# How a two-helix minibinder meets the glycine cleavage system H protein

Target, glycine cleavage system H protein: MAHTFATPQELRYTPEHEWVAPPKDLGENKTLRIGITDFAQDALGDVVYTNLSPVGTKVIAGEPLGEIESTKSVSDIYSPLSGVVTNLNPALQDQPELINREPYGEGWLLELRVEELAGMDALLDSTEYGKLTSNQAQ
Starting binder, a 64-residue minibinder: HLSKEEQKEILEKEYRKIFKELLKIAQEYKKQKPSEGNKKIIEEIEEMMRDNAKQFREEMKKLD

The H protein carries a lipoyl arm that shuttles intermediates between the enzymes of glycine breakdown. The binder's two helices lie across a mostly strand-built patch of it: V48 and Y49 on one strand, E69, S70 and V74 on others, the loop residues T71, K72 and S73, and D46, Q93, D94 and P96 at the edges. The patch combines a greasy center with acidic residues at E69, D46 and D94.

In the starting design, helix 1 of the binder supplied Y15, R16, F19 and L23, which ran from the target's Y49 and E69 to K72 and S73. Helix 2 supplied E46, M49, R50, A53, F56, R57 and K61, which covered T71, V48 and Y49 and reached D46, Q93, D94 and P96.

The structures are predictions, and every effect on binding is a computed judgment from a structure prediction model's scoring of the interface, not a measurement. Whether any of these designs binds in reality is unknown.

## Both helices across the strand face

The first variant was L23M/R50Y. L23, on helix 1, packed against the target's K72 and S73; R50, on helix 2, formed a salt bridge with D46 and rested on V48. Predicted affinity fell sharply, and the starting design remained the parent. M23 kept both of its predecessor's contacts and Y50 still covered V48, but the salt bridge to D46 was gone, as was F19's packing on E69. Losing a positive charge beside an acidic residue is a likely contributor, though the two edits cannot be separated.

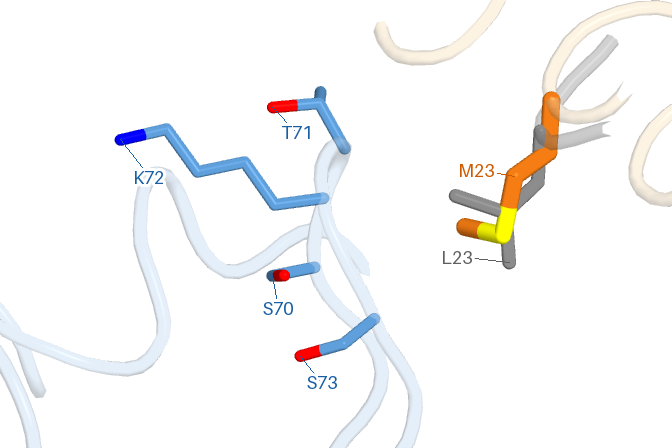
Close-up of L23M near the target's S70, T71, K72 and S73, with the old side chain in gray, the new one in orange and target residues in blue. Only one of the repeated predictions is pictured each time, with dashes for its possible hydrogen bonds; the discussion ignores those that don't recur across predictions.

Next came E12Q/E46I. On helix 1, E12 only grazed the target's Y49; on helix 2, E46 packed against T71. This variant ranked far lower than the parent, which was kept. Q12 made only slight contact with Y49 and N51, and I46 still packed on T71. Elsewhere, the binder's R16 gained a salt bridge with E67, while R57 lost its packing on Y49. These modest changes do not account for so large a drop.

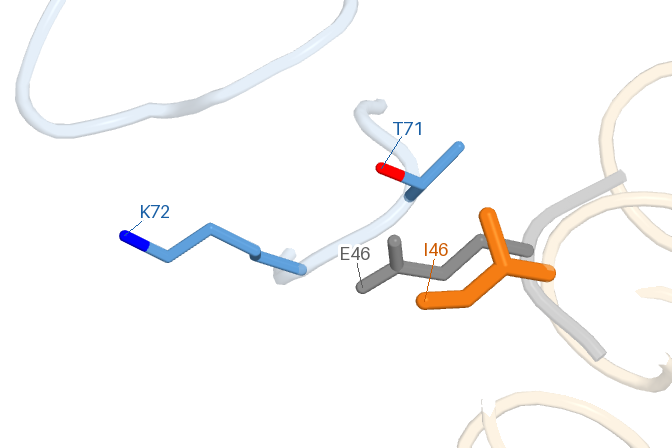
Close-up of E46I beside the target's T71 and K72.

The third variant, Y15D/R57V, altered one large side chain on each helix. Y15 packed on the target's Y49 and hydrogen-bonded to E69. R57 packed on Y49 and P96, its side chain hydrogen-bonded to the backbone of V48 and Q93, and its own backbone hydrogen-bonded to Q93. The variant was expected to be a much weaker binder, so the parent stood. D15 kept only a hydrogen bond to Y49, and V57 only packing on D94. F19 shifted from V74 toward V48 and Y49, and Q27 gained a hydrogen bond to the backbone of K72. A likely reason is that aspartate brings negative charge near E69 while valine cannot replace arginine's hydrogen bonds.

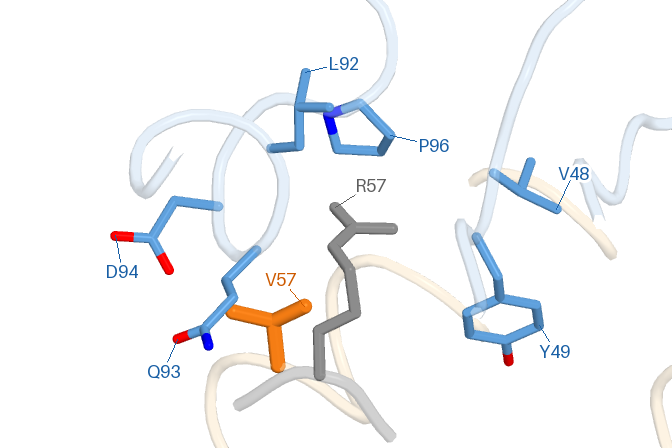
Close-up of R57V with the target's V48, Y49, L92, Q93, D94 and P96.

## Helix 1 around Y49, E69 and V74

R16H/Q55E followed. R16, on helix 1, held a salt bridge with the target's E69; Q55, on helix 2, had no steady contact with the target. The pair was computed to be favorable, ranking higher than the parent, and both edits were carried forward. H16 packed on Y49 and hydrogen-bonded to E69, while E55 remained without a steady contact. Histidine's ring can offer both a flat surface and polar atoms, which may suit this spot, but a contribution from Q55E cannot be excluded.

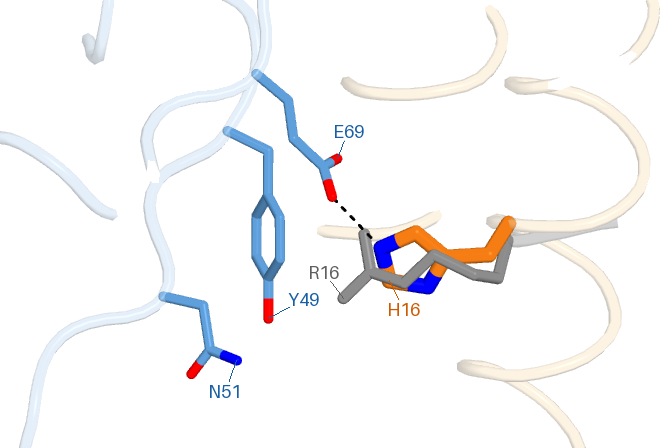
Close-up of R16H with the target's Y49, N51 and E69.

On this new parent, the next variant was L23Q/F56V. L23 still packed on the target's K72 and S73, and F56, on helix 2, packed on Y49. Predicted affinity dropped steeply, and the parent did not change. Neither Q23 nor V56 was placed reliably enough for its contacts to be read. Both edits reduce greasy surface, one through polarity and the other through size, which probably hurt, although their shares are unknown.

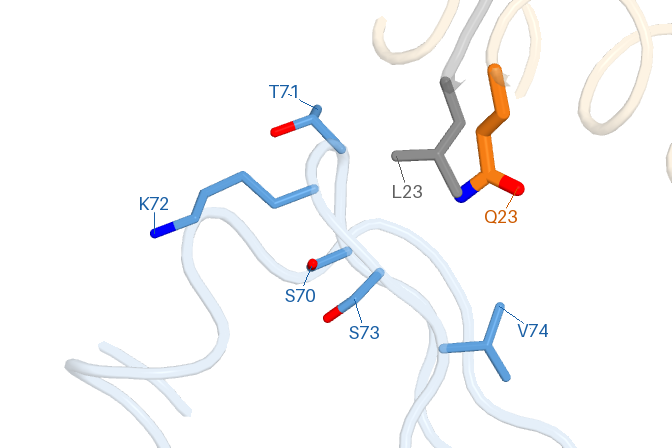
Close-up of L23Q with the target's S70, T71, K72, S73 and V74.

F19Y/I45L came next. F19, in the middle of helix 1, packed on the target's E69, S70 and V74; I45, on helix 2, had no steady contact. The variant was predicted to be a stronger binder than its parent and took its place, with both edits retained. Y19 packed on V48, E69 and V74, and its side chain hydrogen-bonded to the backbone of S70 and S73. On helix 2, R57 gained packing on D94 but lost its side-chain hydrogen bond to the backbone of Q93, and R50 no longer packed on V48. The added hydroxyl plausibly helped by letting an aromatic side chain also form hydrogen bonds; L45 still touched nothing steadily, so its part is unclear.

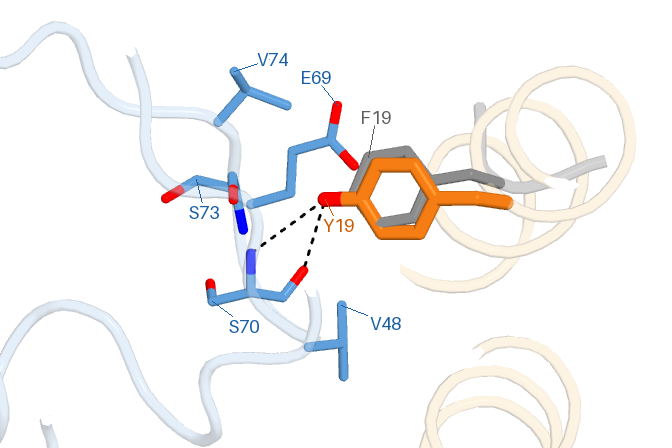
Close-up of F19Y with the target's V48, E69, S70, S73 and V74.

## Helix 2 over T71, V48 and Y49

H16G/M49H changed one residue on each helix. H16 packed on the target's Y49 and hydrogen-bonded to E69, while M49, on helix 2, packed on T71. The variant ranked far below the parent, which was retained. The prediction gave no dependable placement for either new residue. Glycine has no side chain to replace histidine's contacts, a probable part of the loss; the effect of H49 cannot be isolated.

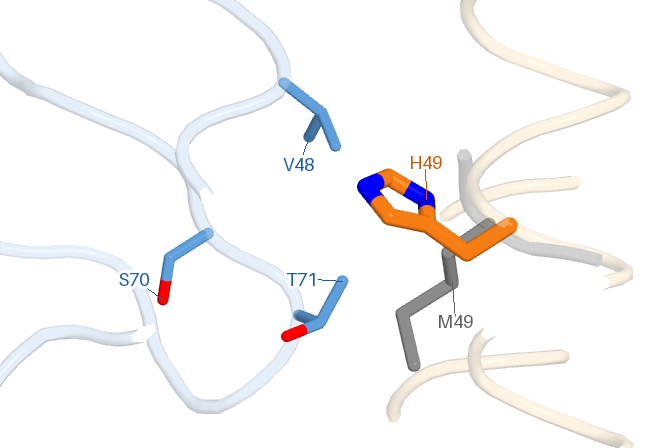
Close-up of M49H, with the variant laid onto the earlier design's pose, near the target's V48, S70 and T71.

A53I/R57A then altered two helix 2 positions. A53 packed on the target's V48; R57 hydrogen-bonded through its side chain to the backbone of V48 and packed on D94 and P96. The result was computed to be strongly unfavorable, leaving the parent in place. I53 still packed on V48, whereas A57 had no steady contact. Alanine is too short and nonpolar to do arginine's work, which probably explains much of the fall, though the bulkier I53 may also have mattered.

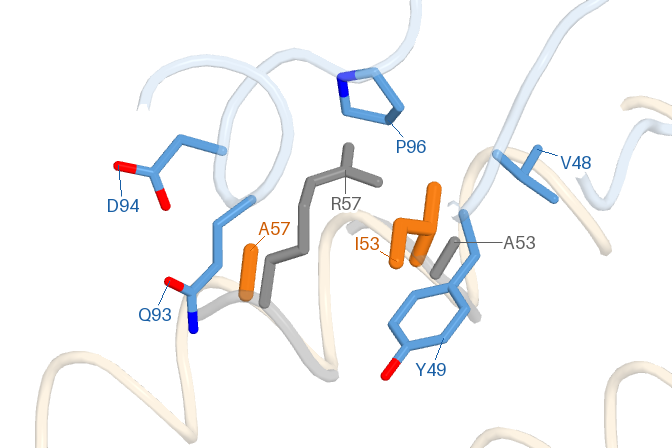
Close-up of R57A and A53I with the target's V48, Y49, Q93, D94 and P96.

I41T/F56L was also confined to helix 2. I41 had no steady contact, and F56 packed on the target's Y49. Predicted affinity was essentially unchanged, and the parent was kept. T41 still touched nothing steadily, and L56 packed on Y49 as phenylalanine had. Leucine is also large and greasy, so it may serve nearly as well here, unless the two edits offset each other.

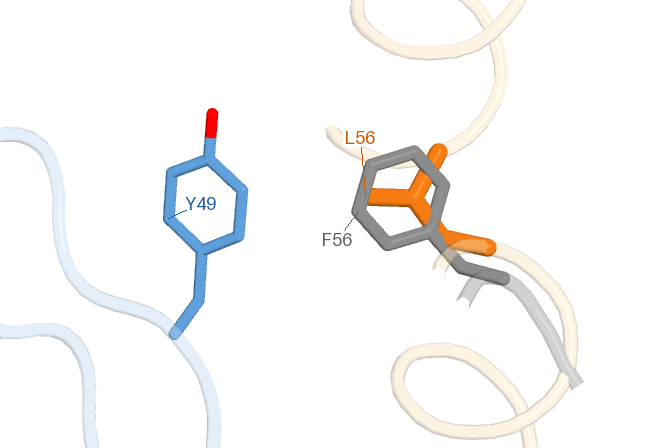
Close-up of F56L beside the target's Y49.

## Y15 and its helix 1 neighbors

Y15F/K30L tested two helix 1 positions. Y15 packed on the target's Y49 and hydrogen-bonded to E69; K30 made only marginal contact with T71 and K72. The variant was expected to bind much more weakly, and the parent remained. Neither F15 nor L30 had a trustworthy position. Phenylalanine keeps the ring but lacks the hydroxyl needed for tyrosine's hydrogen bond, a plausible cause, but K30L was changed at the same time.

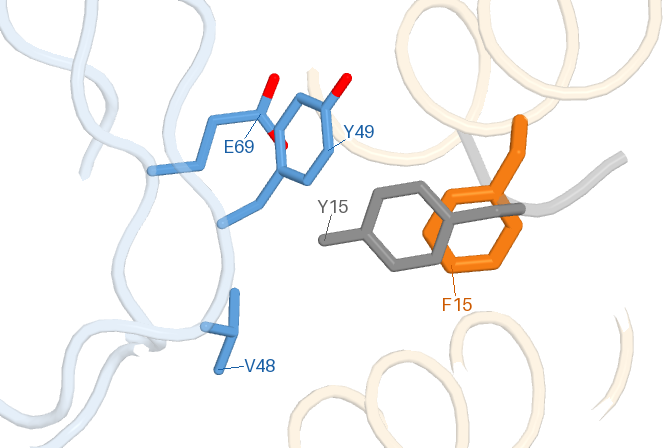
Close-up of Y15F with the target's V48, Y49 and E69.

Y15R/L23F returned to two residues already described: Y15 against the target's Y49 and E69, and L23 against K72 and S73. Predicted affinity again fell sharply, with no change of parent. R15 packed on Y49 and formed a salt bridge with E69, and F23 kept both of leucine's contacts. Around them, however, H16 lost its packing on Y49, Y19 its hydrogen bond to the backbone of S73, and Q27 its hydrogen bond to the backbone of K72. The larger F23 may have disturbed its neighbors, but R15 could equally be responsible.

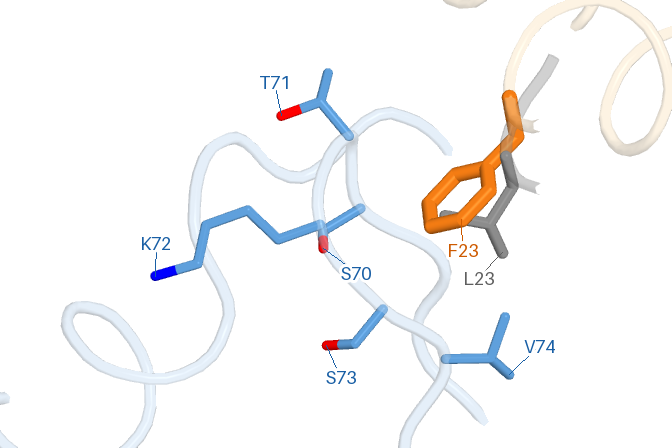
Close-up of L23F with the target's S70, T71, K72, S73 and V74.

In Y15L/Y19K, both tyrosines were replaced. Y15 held the target's Y49 and E69; Y19 packed on V48, E69 and V74 and hydrogen-bonded to the backbone of S70 and S73. This variant ranked much lower, so the parent carried on. Neither replacement was positioned with confidence. Both edits remove an aromatic ring and its hydroxyl, which likely weakened this part of the interface.

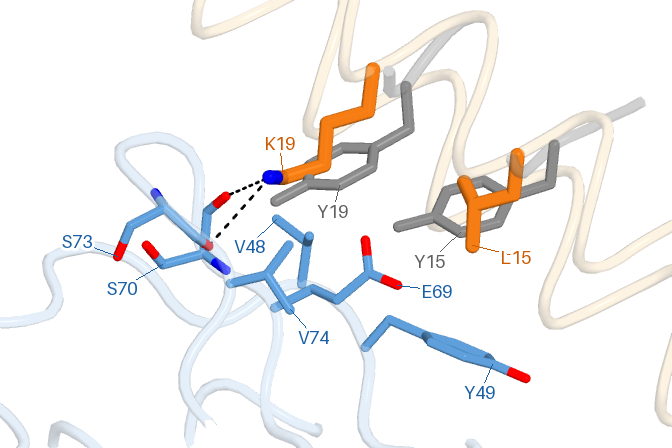
Close-up of Y19K and Y15L with the target's V48, Y49, E69, S70, S73 and V74.

## From the S70–S73 stretch to D94

Y19R/K30E kept Y15 and changed Y19, with the contacts just described, along with K30, which barely reached the target's T71 and K72. Predicted affinity fell, though less severely, and the parent was not replaced. R19 packed on E69, formed a salt bridge with it, and kept the hydrogen bonds to the backbone of S70 and S73; E30 formed a salt bridge with K72. R57 regained hydrogen bonds to Q93 through both its side chain and its backbone, and R50 packed on V48 instead of D46. Against this, H16 no longer packed on Y49, nor L23 on S73. R19 also lacked tyrosine's packing on V48 and V74, so its charge may not have made up for lost greasy contact.

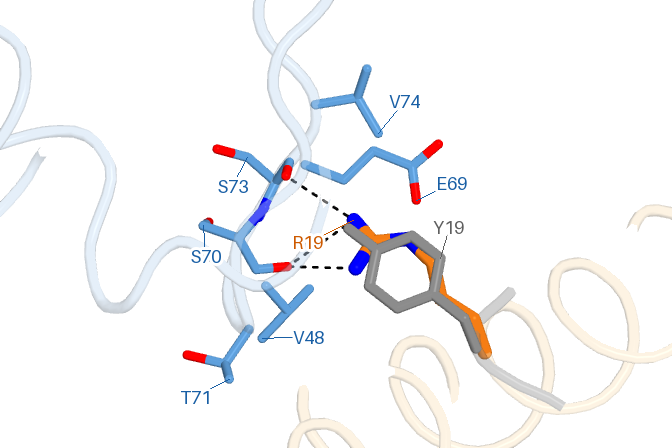
Close-up of Y19R with the target's V48, E69, S70, T71, S73 and V74.

Y15I/H16R changed adjacent residues that both packed on the target's Y49 and hydrogen-bonded to E69. The variant was predicted to be a weaker binder, and the parent held. I15 barely met Y49, while R16 packed on Y49 and formed a salt bridge with E69. Y19 and A53 gained packing on Y49, and N52 a hydrogen bond to it, but Y19 lost V74 and its hydrogen bond to the backbone of S73. Isoleucine's inability to hydrogen-bond through its side chain is one probable cost.

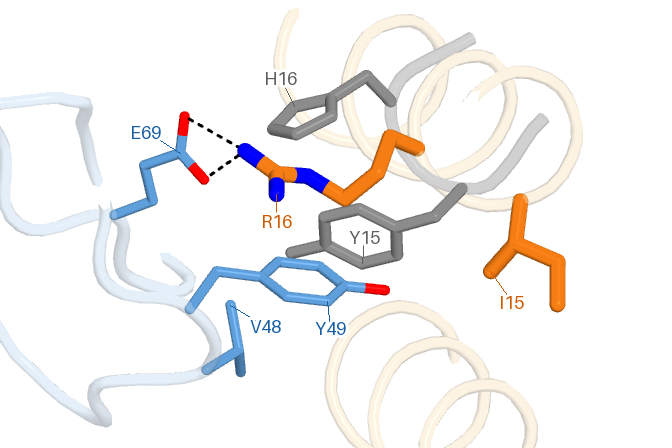
Close-up of H16R and Y15I with the target's V48, Y49 and E69.

L23F/Q27R moved along helix 1. L23 packed on the target's K72 and S73, and Q27 hydrogen-bonded to the backbone of K72. The pair was computed to be highly unfavorable, and the parent was unchanged. F23 packed on T71, K72 and S73, but R27 had no steady contact. Y15 lost both Y49 and E69, and Y19 its hydrogen bond to the backbone of S73. H16 gained packing on E69, Y19 gained packing on Y49, and N52 a hydrogen bond to Y49. Arginine's positive charge near K72 may have been unwelcome, though F23 could also have contributed.

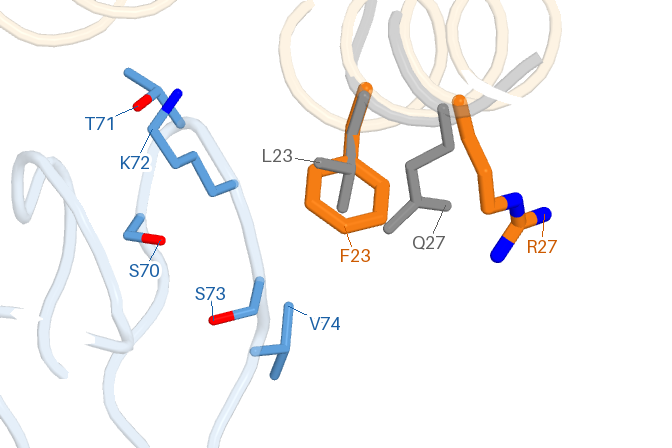
Close-up of L23F and Q27R with the target's S70, T71, K72, S73 and V74.

M49I/R57A returned to helix 2. M49 packed on the target's T71; R57 hydrogen-bonded to the backbone of V48 and packed on D94 and P96. The variant ranked lower, and the parent stood. I49 packed on both V48 and T71, and R50 gained packing on T71, but A57 barely touched Q93. The loss of arginine's reach and hydrogen bonding is the likelier cause.

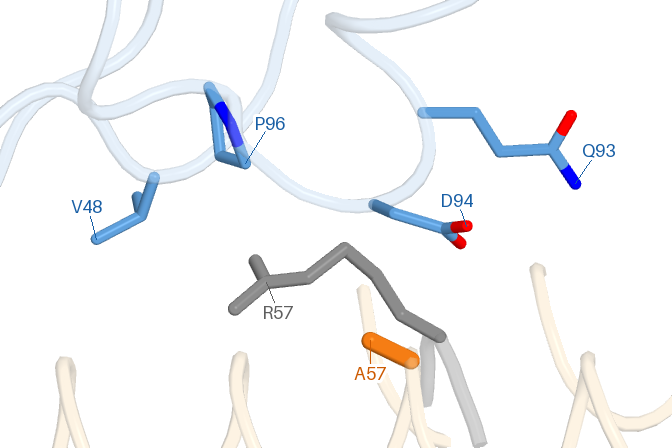
Close-up of R57A with the target's V48, Q93, D94 and P96.

## The complete interface

The best design was therefore the parent from F19Y/I45L, which carries R16H, F19Y, I45L and Q55E relative to the start. Its predicted affinity was far higher than the starting design's.

Final binder: HLSKEEQKEILEKEYHKIYKELLKIAQEYKKQKPSEGNKKIIEELEEMMRDNAKEFREEMKKLD

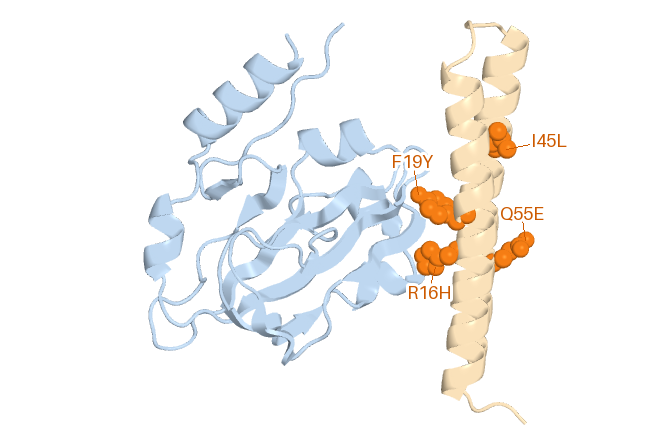
The whole final complex, with the target in pale blue, the binder in pale orange and the side chains that differ from the start shown as orange spheres.

## What this target wants from a binder

On helix 1, the predictions favor tyrosine at 15, where it meets the target's Y49 and E69. Aspartate, phenylalanine, arginine, leucine and isoleucine all ranked lower there, always alongside a second edit. At 16, histidine looks preferable to arginine, and glycine is best avoided, though none of these was tested alone. At 19, tyrosine is favored over phenylalanine, lysine and arginine: the site seems to reward greasy contact with V48 and V74 combined with hydrogen bonds to the backbone of S70 and S73.

Near K72, leucine at 23 is the safest choice. Methionine, glutamine and phenylalanine all appeared in much weaker predicted binders, even where packing survived. Glutamine at 27 is worth keeping for its hydrogen bond to the backbone of K72, and arginine there is a risk.

On helix 2, arginine at 57 has the most consistent support, since every variant that shortened it lost contacts near V48, D94 and P96 and ranked lower. Arginine at 50 suits the acidic D46. Position 56 needs a greasy side chain large enough to cover Y49; leucine appears to be tolerated, while valine is doubtful. The predictions also favor keeping E46, M49 and A53, although the evidence at each is tied to a companion edit.

Overall, the predictions favor side chains that cover the greasy center while also hydrogen-bonding at its rim, with positive charge placed near D46 and D94. They advise against adding negative charge beside E69, shortening the residues that reach the edges, or assuming that a preserved contact means preserved affinity.